# Tuning a minibinder against a TonB C-terminal domain-containing protein

The target is a TonB C-terminal domain-containing protein from a Verrucomicrobiota bacterium.

Target sequence: MIWPLIRGIMLRGICISTLITSQPLKAYPVRILGPSNWSSSAVDAHGVRHSGRQYKGENSPWMDDAIKTVKPEYGYTERAHRVGGFGLYRVMLDLKTGAVTKVTLIQSTGVPALDDNAMKALHQWLWKPGRWKEVDVPIAFLPFNR

Starting binder: SNEKRLNLLLKLAVQLLIAQQKMRRTGEKDEKKKKRAEELFDMAAKAIEEGGDDGEIDEETVEEIKKETDEFFEKYPELESHPGPIFVV

Co-folded model of the target and the binder:
């Protein structure tokens, strides 16, 4: 009995039509996965490197301090062809503004287009000022067929 | 909880993605190894998709996928990784 609800909702506005006609493939939000002794790390304002390996199932402090994130582009065509990967990107921050000043590739996904999309998105991220001058951000492109 | 089940499945999916990435980078020729990693990834993906916004992820399914994925990495320990906090796209 979904069709009658859909019609009734369309009489109330565009948002229901958007849900029906433009219903995107499900996108999964940013997730924190398990305990870490892995590649995520950060350098604080005093130049001390911190490892993410001590944070079990929780965001690291430097990931919690990201106040604006932009999702990398990941198109349907790439997903349908099982084009995915794991990448690691070093983000340099302006301590005064928290703005991203540089993004460098530490570990490639093996797919240059995905790396480009990740780095383009990371240039738009913003951190809380004054705490971190460098953050290593791990990004996984999961090729679900949706 | 359903969130814990989802996070575990996402972790397994990422581990299997990294394993597949390693095999592509090194030119792995064992087709059964490559196919098994793909199968396990698809099982995790299907379980995540079935859990959707309105659904609950079946705990028995999660346990099965975890067991079989653990067995895969016991057999091929060079492919195992331990991903930490990750931004998933």
């Amino acid at each position: 009995m979904i069709w009658p609800l859909i019609r009734g909702i369309m009489l109330r506005g565009i948002c229901i039509s958007t849900l029906i006609t433009s219903q995107p493939l499900k996108a999964y939000p940013v997730r924190i996965l398990g305990p870490s002794n892995w590649s995520s790390s950060a350098v604080d304002a005093h130049g001390v490197r911190h490892s993410g390996r001590q944070y079990k199932g929780e965001n690291s402090p430097w990931m919690d301090d990201a106040i604006k994130t932009v999702k990398p582009e990941y198109g349907y065509t790439e997903r349908a062809h099982r084009v995915g990967g794991f990448g690691l990107y070093r983000v340099m921050l302006d301590l005064k503004t928290g703005a991203v000043t540089k993004v460098t590739l530490i570990q490639s996904t093996g797919v240059p287009a995905l790396d480009d999309n990740a780095m383009k998105a990371l240039h738009q991220w913003l951190w809380k000022p004054g705490r971190w001058k460098e953050v290593d951000v791990p990004i996984a492109f999961l090729p679900f067929n949706r | 909880s359903n969130e814990k089940r989802l996070n575990l499945l996402l972790k397994l999916a990422v581990q299997l993605l990294i394993a597949q990435q390693k095999m592509r980078r090194t030119g792995e020729k064992d087709e059964k190894k490559k196919k098994r990693a793909e199968e396990l990834f698809d099982m995790a993906a299907k379980a995540i998709e079935e859990g959707g916004d309105d659904g609950e992820i079946d705990e028995e399914t999660v346990e099965e996928i975890k067991k079989e994925t653990d067995e895969f990495f016991e057999k091929y320990p060079e492919l195992e990784s331990h991903p930490g906090p990750i931004f998933v796209v």

All structures and binding outcomes here are computed, and none has been measured.

## The terminal strand and neighboring contacts

The first mutant combines Lys11Arg, Asp70Glu and Val88Ile. In the starting binder, Lys11 on helix 1 touches target Leu33, Asp70 on helix 3 has no steady contact, and Val88 on the terminal strand rests against target Leu142. Under these mutations, predicted binding is better. Arg11 meets target Ile32, Glu70 stays uninvolved, and Ile88 reaches target Val30 as well as Leu142. Isoleucine's extra carbon may bury more hydrophobic surface, though its effect isn't isolated. This becomes the current lead.

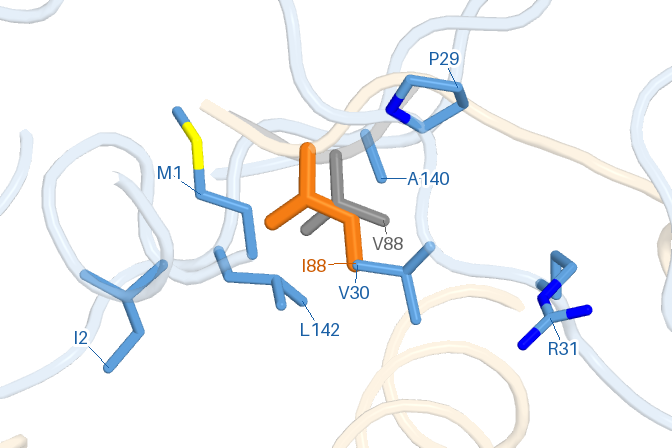
Val88Ile near target Val30 and Leu142, with the old side chain gray, the new one orange and target residues blue. These views use one predicted model apiece and draw its polar contacts as dashes; some don't hold up in repeat predictions, and the text doesn't count them.

Next come Leu17His, Phe41Gly and Phe87Gln. Binder Leu17 and Phe41, on helices 1 and 2, both cover target Leu142 and Pro143. Strand residue Phe87 touches target Met63 and Trp125 and pairs its backbone with Pro138 and Ala140. Within the binder, these changes sharply decrease predicted affinity. No reliable bound arrangement emerges, plausibly because so much hydrophobic surface disappears at once.

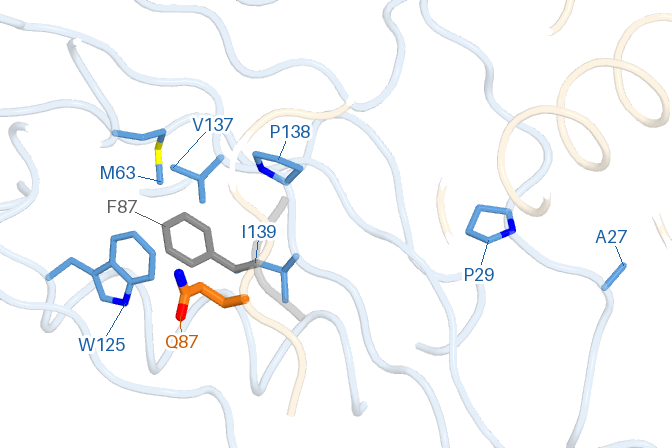
Phe87Gln with target Met63, Trp125 and Val137.

Gln21Arg, Asp42Glu and Pro85Ile arrive together. Gln21 on helix 1 hydrogen-bonds to the backbone of target Phe86 and Ser108, Asp42 on helix 2 forms a salt bridge with target Arg82, and loop residue Pro85 touches target Asn59. The trio is expected to weaken binding greatly. The binder cannot be placed with confidence, so no contacts identify the cause.

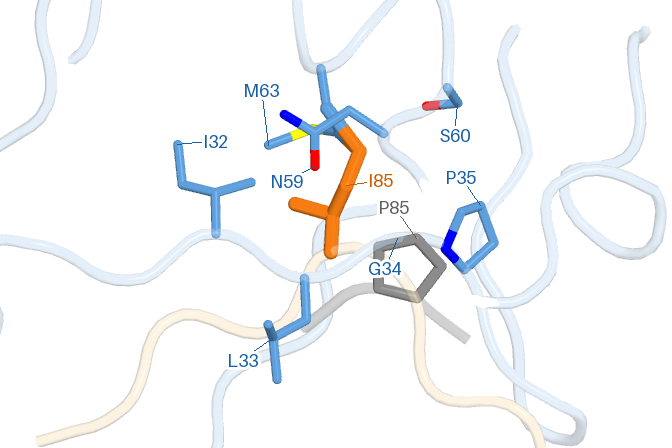
Pro85Ile with target Asn59, Ser60 and Met63.

His82Asn alters a residue in the loop before the strand, whose backbone hydrogen-bonds to target Ser36. Compared with the current lead, it is predicted to reduce affinity. Asn82 keeps that bond and adds another to the backbone of target Pro35, but the binder shifts and its Phe87 leaves target Val137. The new bond may not repay the disturbed packing.

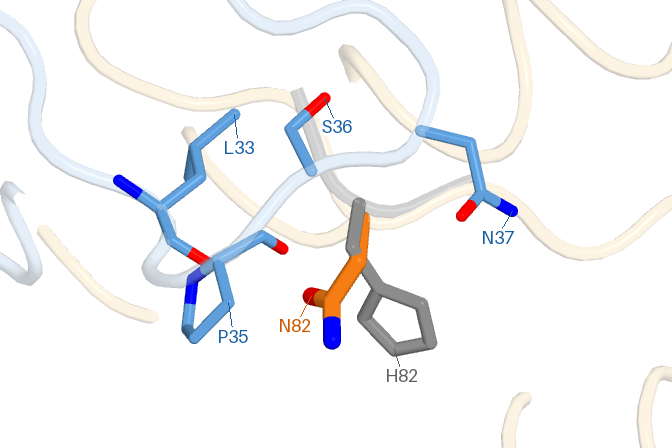
His82Asn beside target Pro35 and Ser36.

Ile88Thr changes the strand residue lying against target Val30 and Leu142. Think of it as a major downgrade to predicted binding. Thr88 only grazes target Arg31 and Ile32, and the binder moves, taking its Ile86 off target Phe86 and Pro138. Threonine keeps the beta branching that suits a strand, so its smaller size and polar hydroxyl are the likely problems.

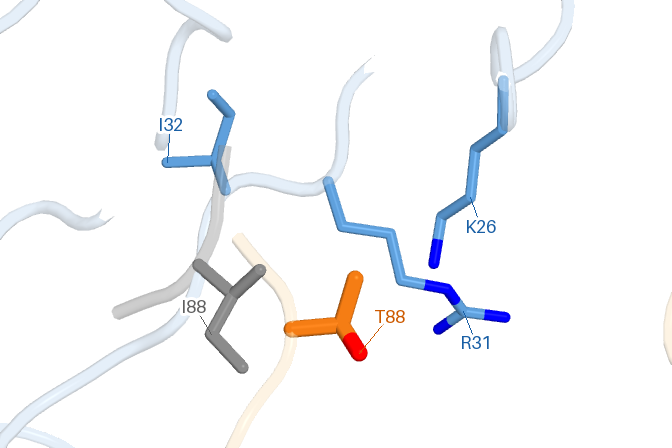
Ile88Thr near target Arg31 and Ile32, with the old binder overlaid on the new pose.

Phe41Val and Phe87Leu replace the rings that touch target Leu142 through Phe144 and the patch around target Trp125, respectively. Under this pair, modelled binding is far worse. In a shifted pose, Val41 hardly reaches target Phe144, while Leu87 retains the backbone pairing and touches target Trp125 and Ile139. Hydrophobicity alone seems insufficient, and at least one site probably needs a ring's bulk.

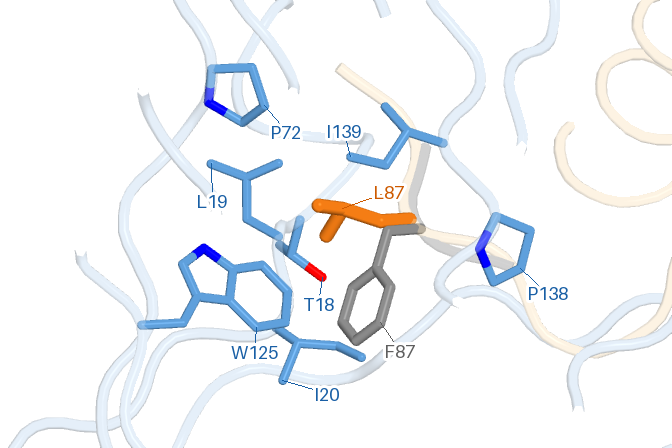
Phe87Leu with target Pro72, Trp125 and Ile139.

## The loop before the strand

Ile86Val trims a residue that sits against target Phe86, Pro138 and Ala140 and bonds, backbone to backbone, with target Val30. Within the binder, this change increases predicted affinity. Val86 keeps that packing, adds target Ile139 and moves its backbone bond to target Tyr28. Binder His82 and Pro83 also gain contacts, suggesting that the smaller side chain lets the loop settle closer. Val86 is carried forward.

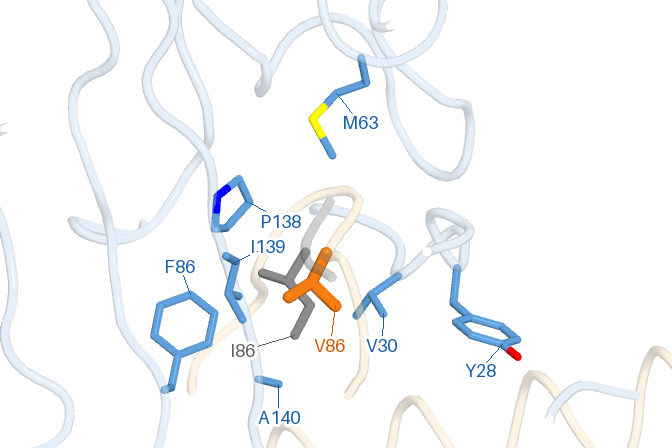
Ile86Val among target Phe86, Pro138, Ile139 and Ala140.

Gln15Leu changes a helix 1 position with no steady partner, and Pro85Lys replaces the proline touching target Asn59. Together they are expected to improve binding. The pose adjusts, and Lys85 lies along target Glu58 and Met63, forms a salt bridge with Asp64 and bonds through its backbone to Ser60. Leu15 still has no partner. Lysine offers a charge and a backbone NH that proline lacks, a plausible explanation that this pair cannot prove. Both mutations join the current lead.

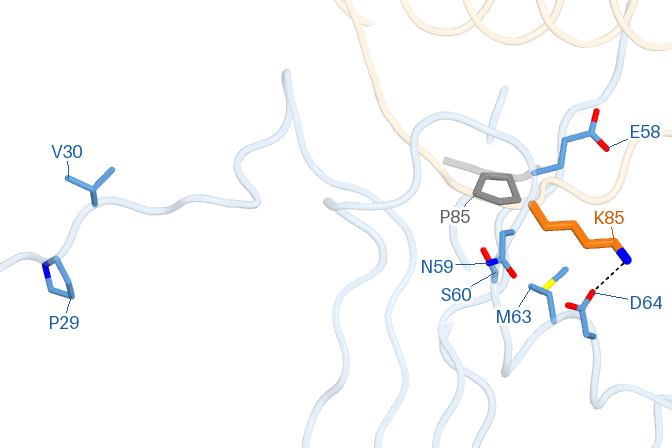
Pro85Lys with target Glu58, Ser60, Met63 and Asp64.

Now take Leu10Trp, Ile18Tyr and Val89Leu. Leu10 skims target Leu142 and Phe144, Ile18 touches target Phe86, and Val89 nestles among target Lys71, Pro72, Tyr74 and Phe141 while pairing with the target backbone. Compared with the current lead, this mutant is predicted to reduce affinity severely. The binder docks differently. Its new rings find contacts, but Leu89 loses the pairing and ends up on target Met63. Perhaps the original arrangement cannot fit the added bulk.

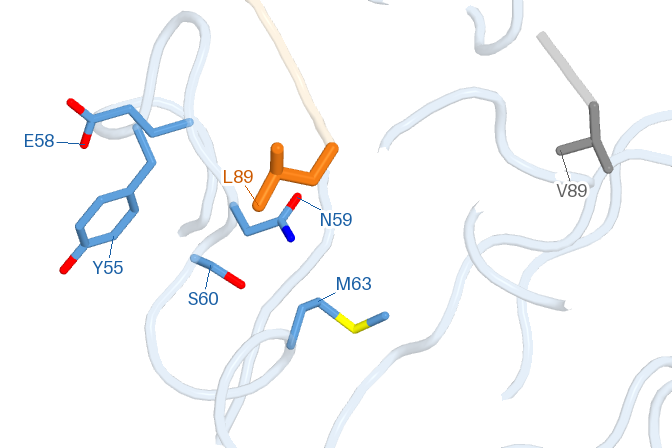
Val89Leu near target Asn59 and Met63, with the old binder overlaid on the new pose.

Another mutant carries Ile18Phe, Gly84Lys and Phe87Lys. Ile18 leans on target Phe86, Gly84 brushes the target loop around Glu58, and Phe87 now sits among target Thr69, Lys71, Pro72 and Trp125. Think of this set as a steep downgrade to computed binding. No convincing complex forms. One suspect is the exchange of a well-packed ring for a positive charge beside target Lys71.

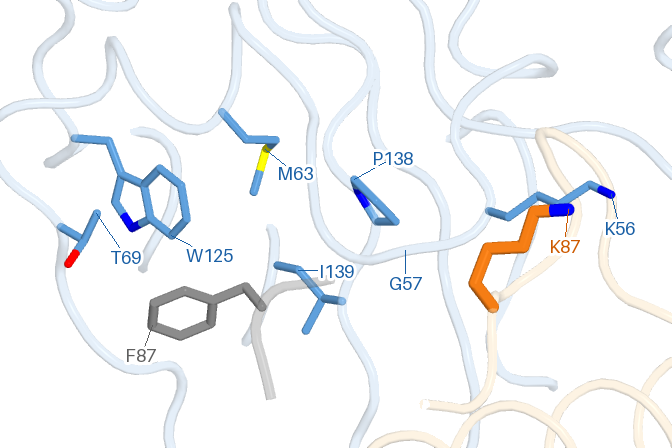
Phe87Lys near target Thr69 and Trp125, with the mutant overlaid on the earlier pose.

Gly84Met changes that lightly touching glycine alone. Under this mutation, predicted binding is much worse. Met84 finds target Ser39, Phe86 and Pro138, but the binder shifts, its Arg11 losing target Gly57 and Glu58 and its Ala13 losing target Leu142. The loop probably relies on glycine's small size or backbone freedom.

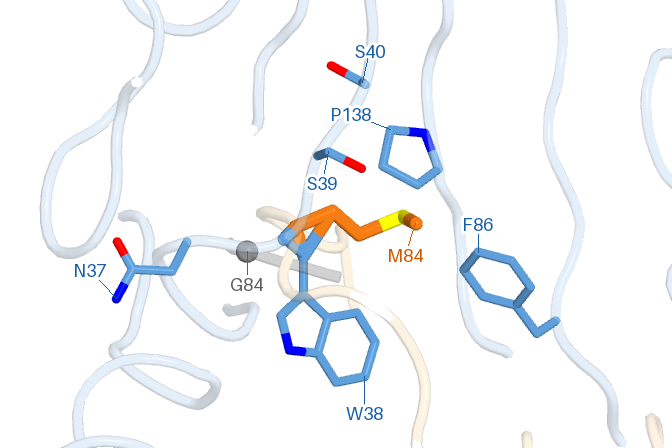
Gly84Met near target Ser39, Phe86 and Pro138, with the old binder overlaid on the new pose.

Gly84His alters the same glycine, alongside Ile88Glu at the contact with target Leu142. Within the binder, these changes greatly decrease modelled affinity. His84 only brushes target Trp38, Glu88 trades Leu142 for a salt bridge with target Arg31, and binder Arg11 and Ala13 again lose their partners. Either mutation could be responsible, since each position has already been sensitive on its own.

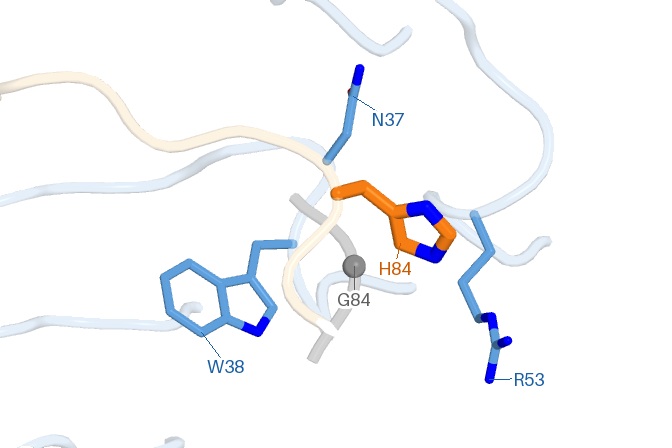
Gly84His near target Trp38 and Arg53, with the old binder overlaid on the new pose.

## Helix 1 and the target's loops

Lys22Met, Arg25Gln and Lys46Arg all fall on helices. Lys22 hydrogen-bonds to the backbone of target Ser36, Arg25 touches target Gln107, and Lys46 makes no lasting contact. The combination is expected to improve binding. Met22 and Gln25 both settle against target Trp38, joined by binder Ile18 and Gln21, while Arg46 stays free. Uncharged side chains may give the indole ring a better resting surface, though their individual shares are unknown. All three mutations enter the current lead.

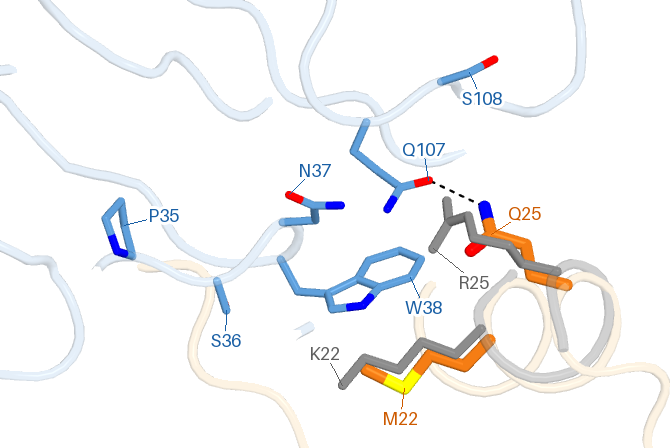
Arg25Gln and Lys22Met with target Ser36, Trp38 and Gln107.

Next are Arg11Lys, Pro83Tyr and Ile88Leu. Arg11 now forms a salt bridge with target Glu58, Pro83 touches target Phe86 and bonds to the backbone of Ser40, and Ile88 covers target Leu142. Compared with the current lead, the set is predicted to reduce affinity heavily. Tyr83 spreads over target Trp38, Ser39, Phe86 and Pro138, and Leu88 still meets Leu142. However, Lys11 has no steady partner, and binder Gln21 and Gln25 leave Trp38. The tyrosine may gain its contacts at the helix's expense.

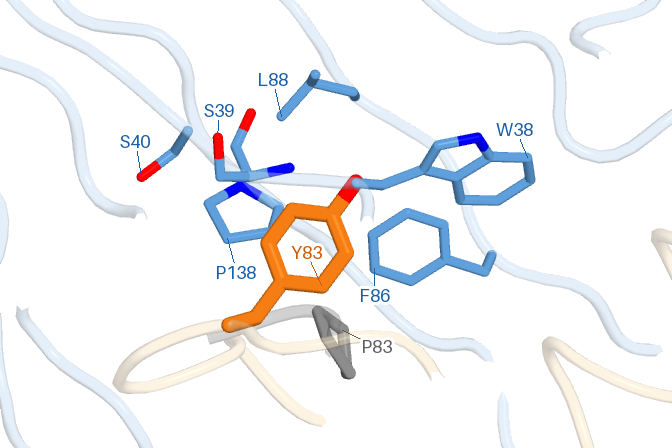
Pro83Tyr among target Trp38, Ser39, Phe86 and Pro138.

Arg11Gln, Ser81Glu and Gly84Ala change the partner of target Glu58 and two loop residues that lightly touch the target, near Trp38 and Ser60 respectively. Think of them as a downgrade to predicted binding. Gln11 moves to target Ile16 and Ser17, Glu81 pairs with target Arg53, and Ala84 touches target Ser40. Binder Pro83 and Lys85 lose their backbone bonds to target Ser40 and Ser60, which may outweigh those gains.

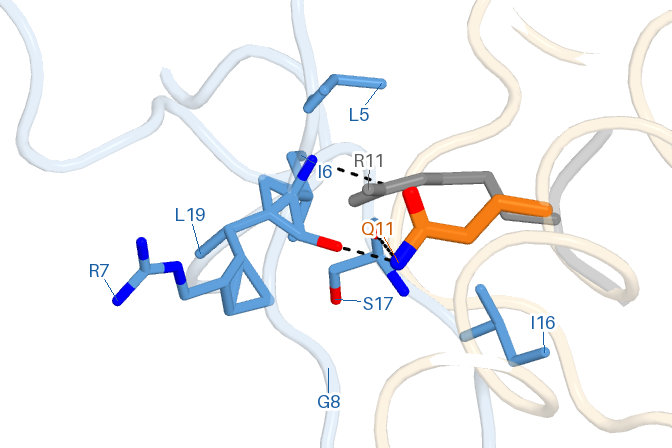
Arg11Gln near target Ile16 and Ser17, with the old binder overlaid on the new pose.

Met22Lys, Gly52Glu and His82Asn follow. Met22 rests on target Trp38, binder Gly52 has no steady contact, and the backbone of His82 bonds to target Ser39. Under these mutations, predicted binding is essentially unaffected, and the current lead stays. Lys22 still lies on Trp38, presumably through its hydrocarbon stem. Glu52 reaches target Arg146, and Asn82 adds bonds to the backbone of target Tyr55 and Gly57. Binder Glu49 leaves target Phe144, so gains and losses may cancel.

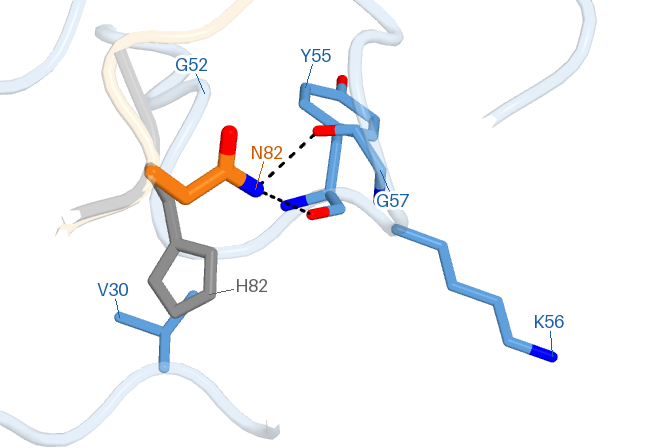
His82Asn near target Tyr55 and Gly57, with the old binder overlaid on the new pose.

## Around target Phe86 and Trp125

Gln21Leu comes with Ile48Gln. Gln21 touches target Trp38 and Thr109 while bonding to the backbone of Phe86 and Ser108, and Ile48 on helix 2 contacts target Phe144 and Arg146. Within the binder, the pair strongly decreases computed affinity. Leu21 still meets target Trp38 and Phe86, but its side chain cannot hydrogen-bond. Gln48 keeps only Phe144, and the pose slips. Losing the polar anchor is a likely contributor.

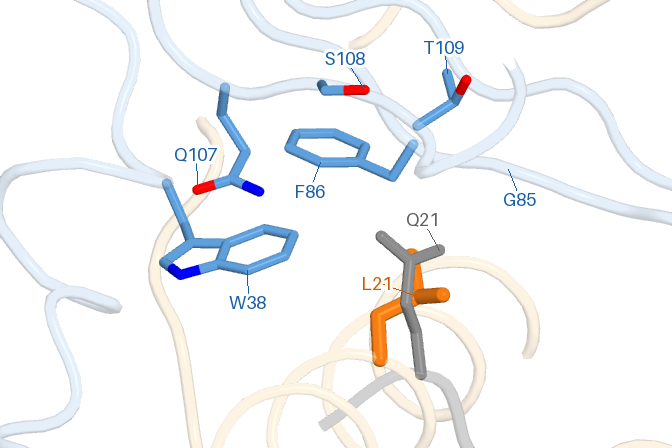
Gln21Leu with target Trp38, Phe86 and Ser108.

Gln21His changes that glutamine again, with Asp42Tyr at the salt bridge to target Arg82 and Pro83Thr at the contact with target Ser40 and Phe86. This mutant is expected to weaken binding drastically. His21 touches only target Thr109, Tyr42 has no steady partner, and Thr83 moves to target Trp38. The salt bridges from binder Arg11 and Lys85 also break. Histidine apparently cannot reproduce glutamine's bonding geometry here, although the other mutations may matter as much.

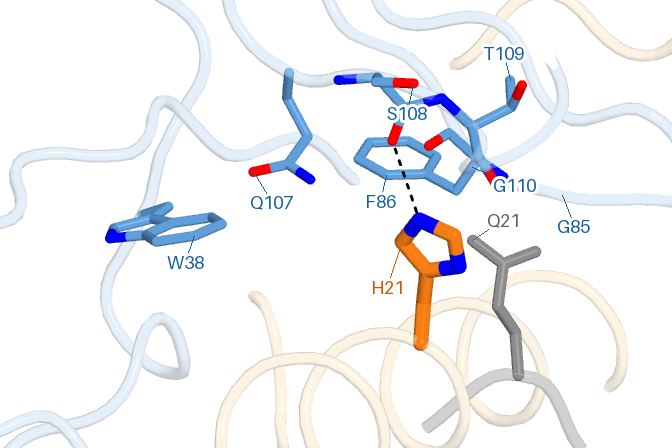
Gln21His with target Phe86, Ser108 and Thr109.

Lys85Trp, Phe87Tyr and Ile88Val alter the residues engaging target Asp64, Trp125 and Leu142, respectively. Compared with the current lead, they are predicted to reduce affinity by a wide margin. Trp85 contacts target Asn59 and Met63 but gives up the salt bridge and backbone bonds. Tyr87 and Val88 keep most of their predecessors' contacts as the binder shifts, which makes position 85 the likeliest culprit without isolating it.

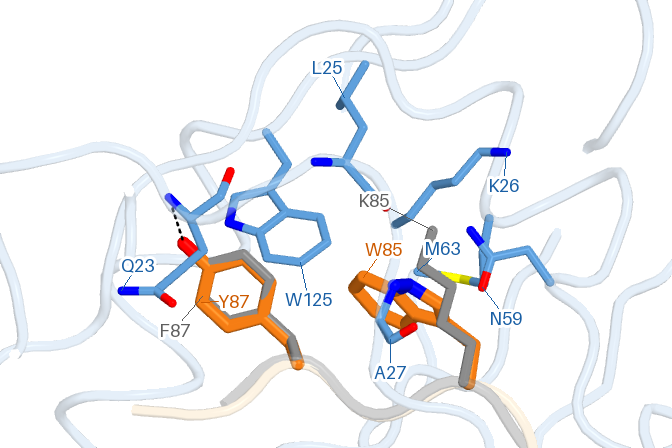
Phe87Tyr and Lys85Trp near target Asn59, Met63 and Trp125, with the old binder overlaid on the new pose.

## The whole interface

The best design carries Lys11Arg, Gln15Leu, Lys22Met, Arg25Gln, Lys46Arg, Asp70Glu, Pro85Lys, Ile86Val and Val88Ile. It is predicted to bind far better than the start, with a confidently modelled interface.

Final binder: SNEKRLNLLLRLAVLLLIAQQMMRQTGEKDEKKKKRAEELFDMAARAIEEGGDDGEIDEETVEEIKKETEEFFEKYPELESHPGKVFIV

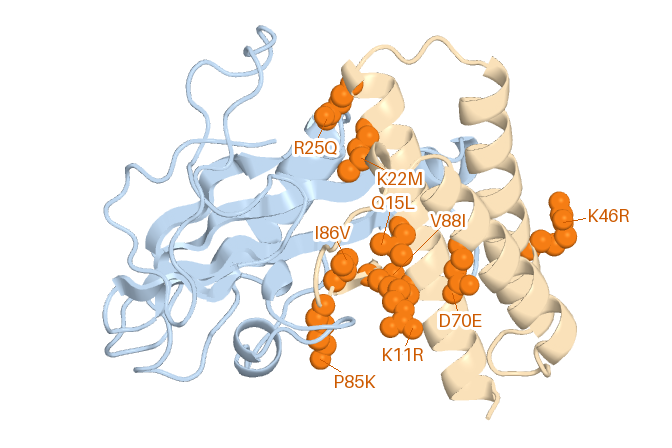
The final complex, with the target pale blue, the binder pale orange and side chains that differ from the start as orange spheres.

The predictions favor a binder strand that pairs with the backbone of target Pro138, Ala140 and Leu142, supported by closely fitted hydrophobic side chains: valine at 86, phenylalanine at 87, isoleucine at 88 and valine at 89. In the preceding loop they favor proline at 83, glycine at 84 and a lysine at 85 that can reach target Asp64.

On the helices, the favored binder has Gln21 bonding to the target backbone, Leu17 and Ile18 against target Phe86, and Met22 and Gln25 against target Trp38. Its Phe41 and Ile48 cover target Phe144, while its Arg11 and Asp42 complement the charges of target Glu58 and Arg82.

The evidence is cleanest at binder positions 82, 84, 86 and 88, each of which is mutated alone. The other preferences rest on combined mutations. The predictions argue against asparagine alone at 82, a side chain at 84, polar residues at 88, shrinking the phenylalanines at 41 and 87, and replacing Gln21. They also warn against judging a mutation by its new contacts, because several mutants gain a salt bridge or extra packing while displacing the rest of the interface.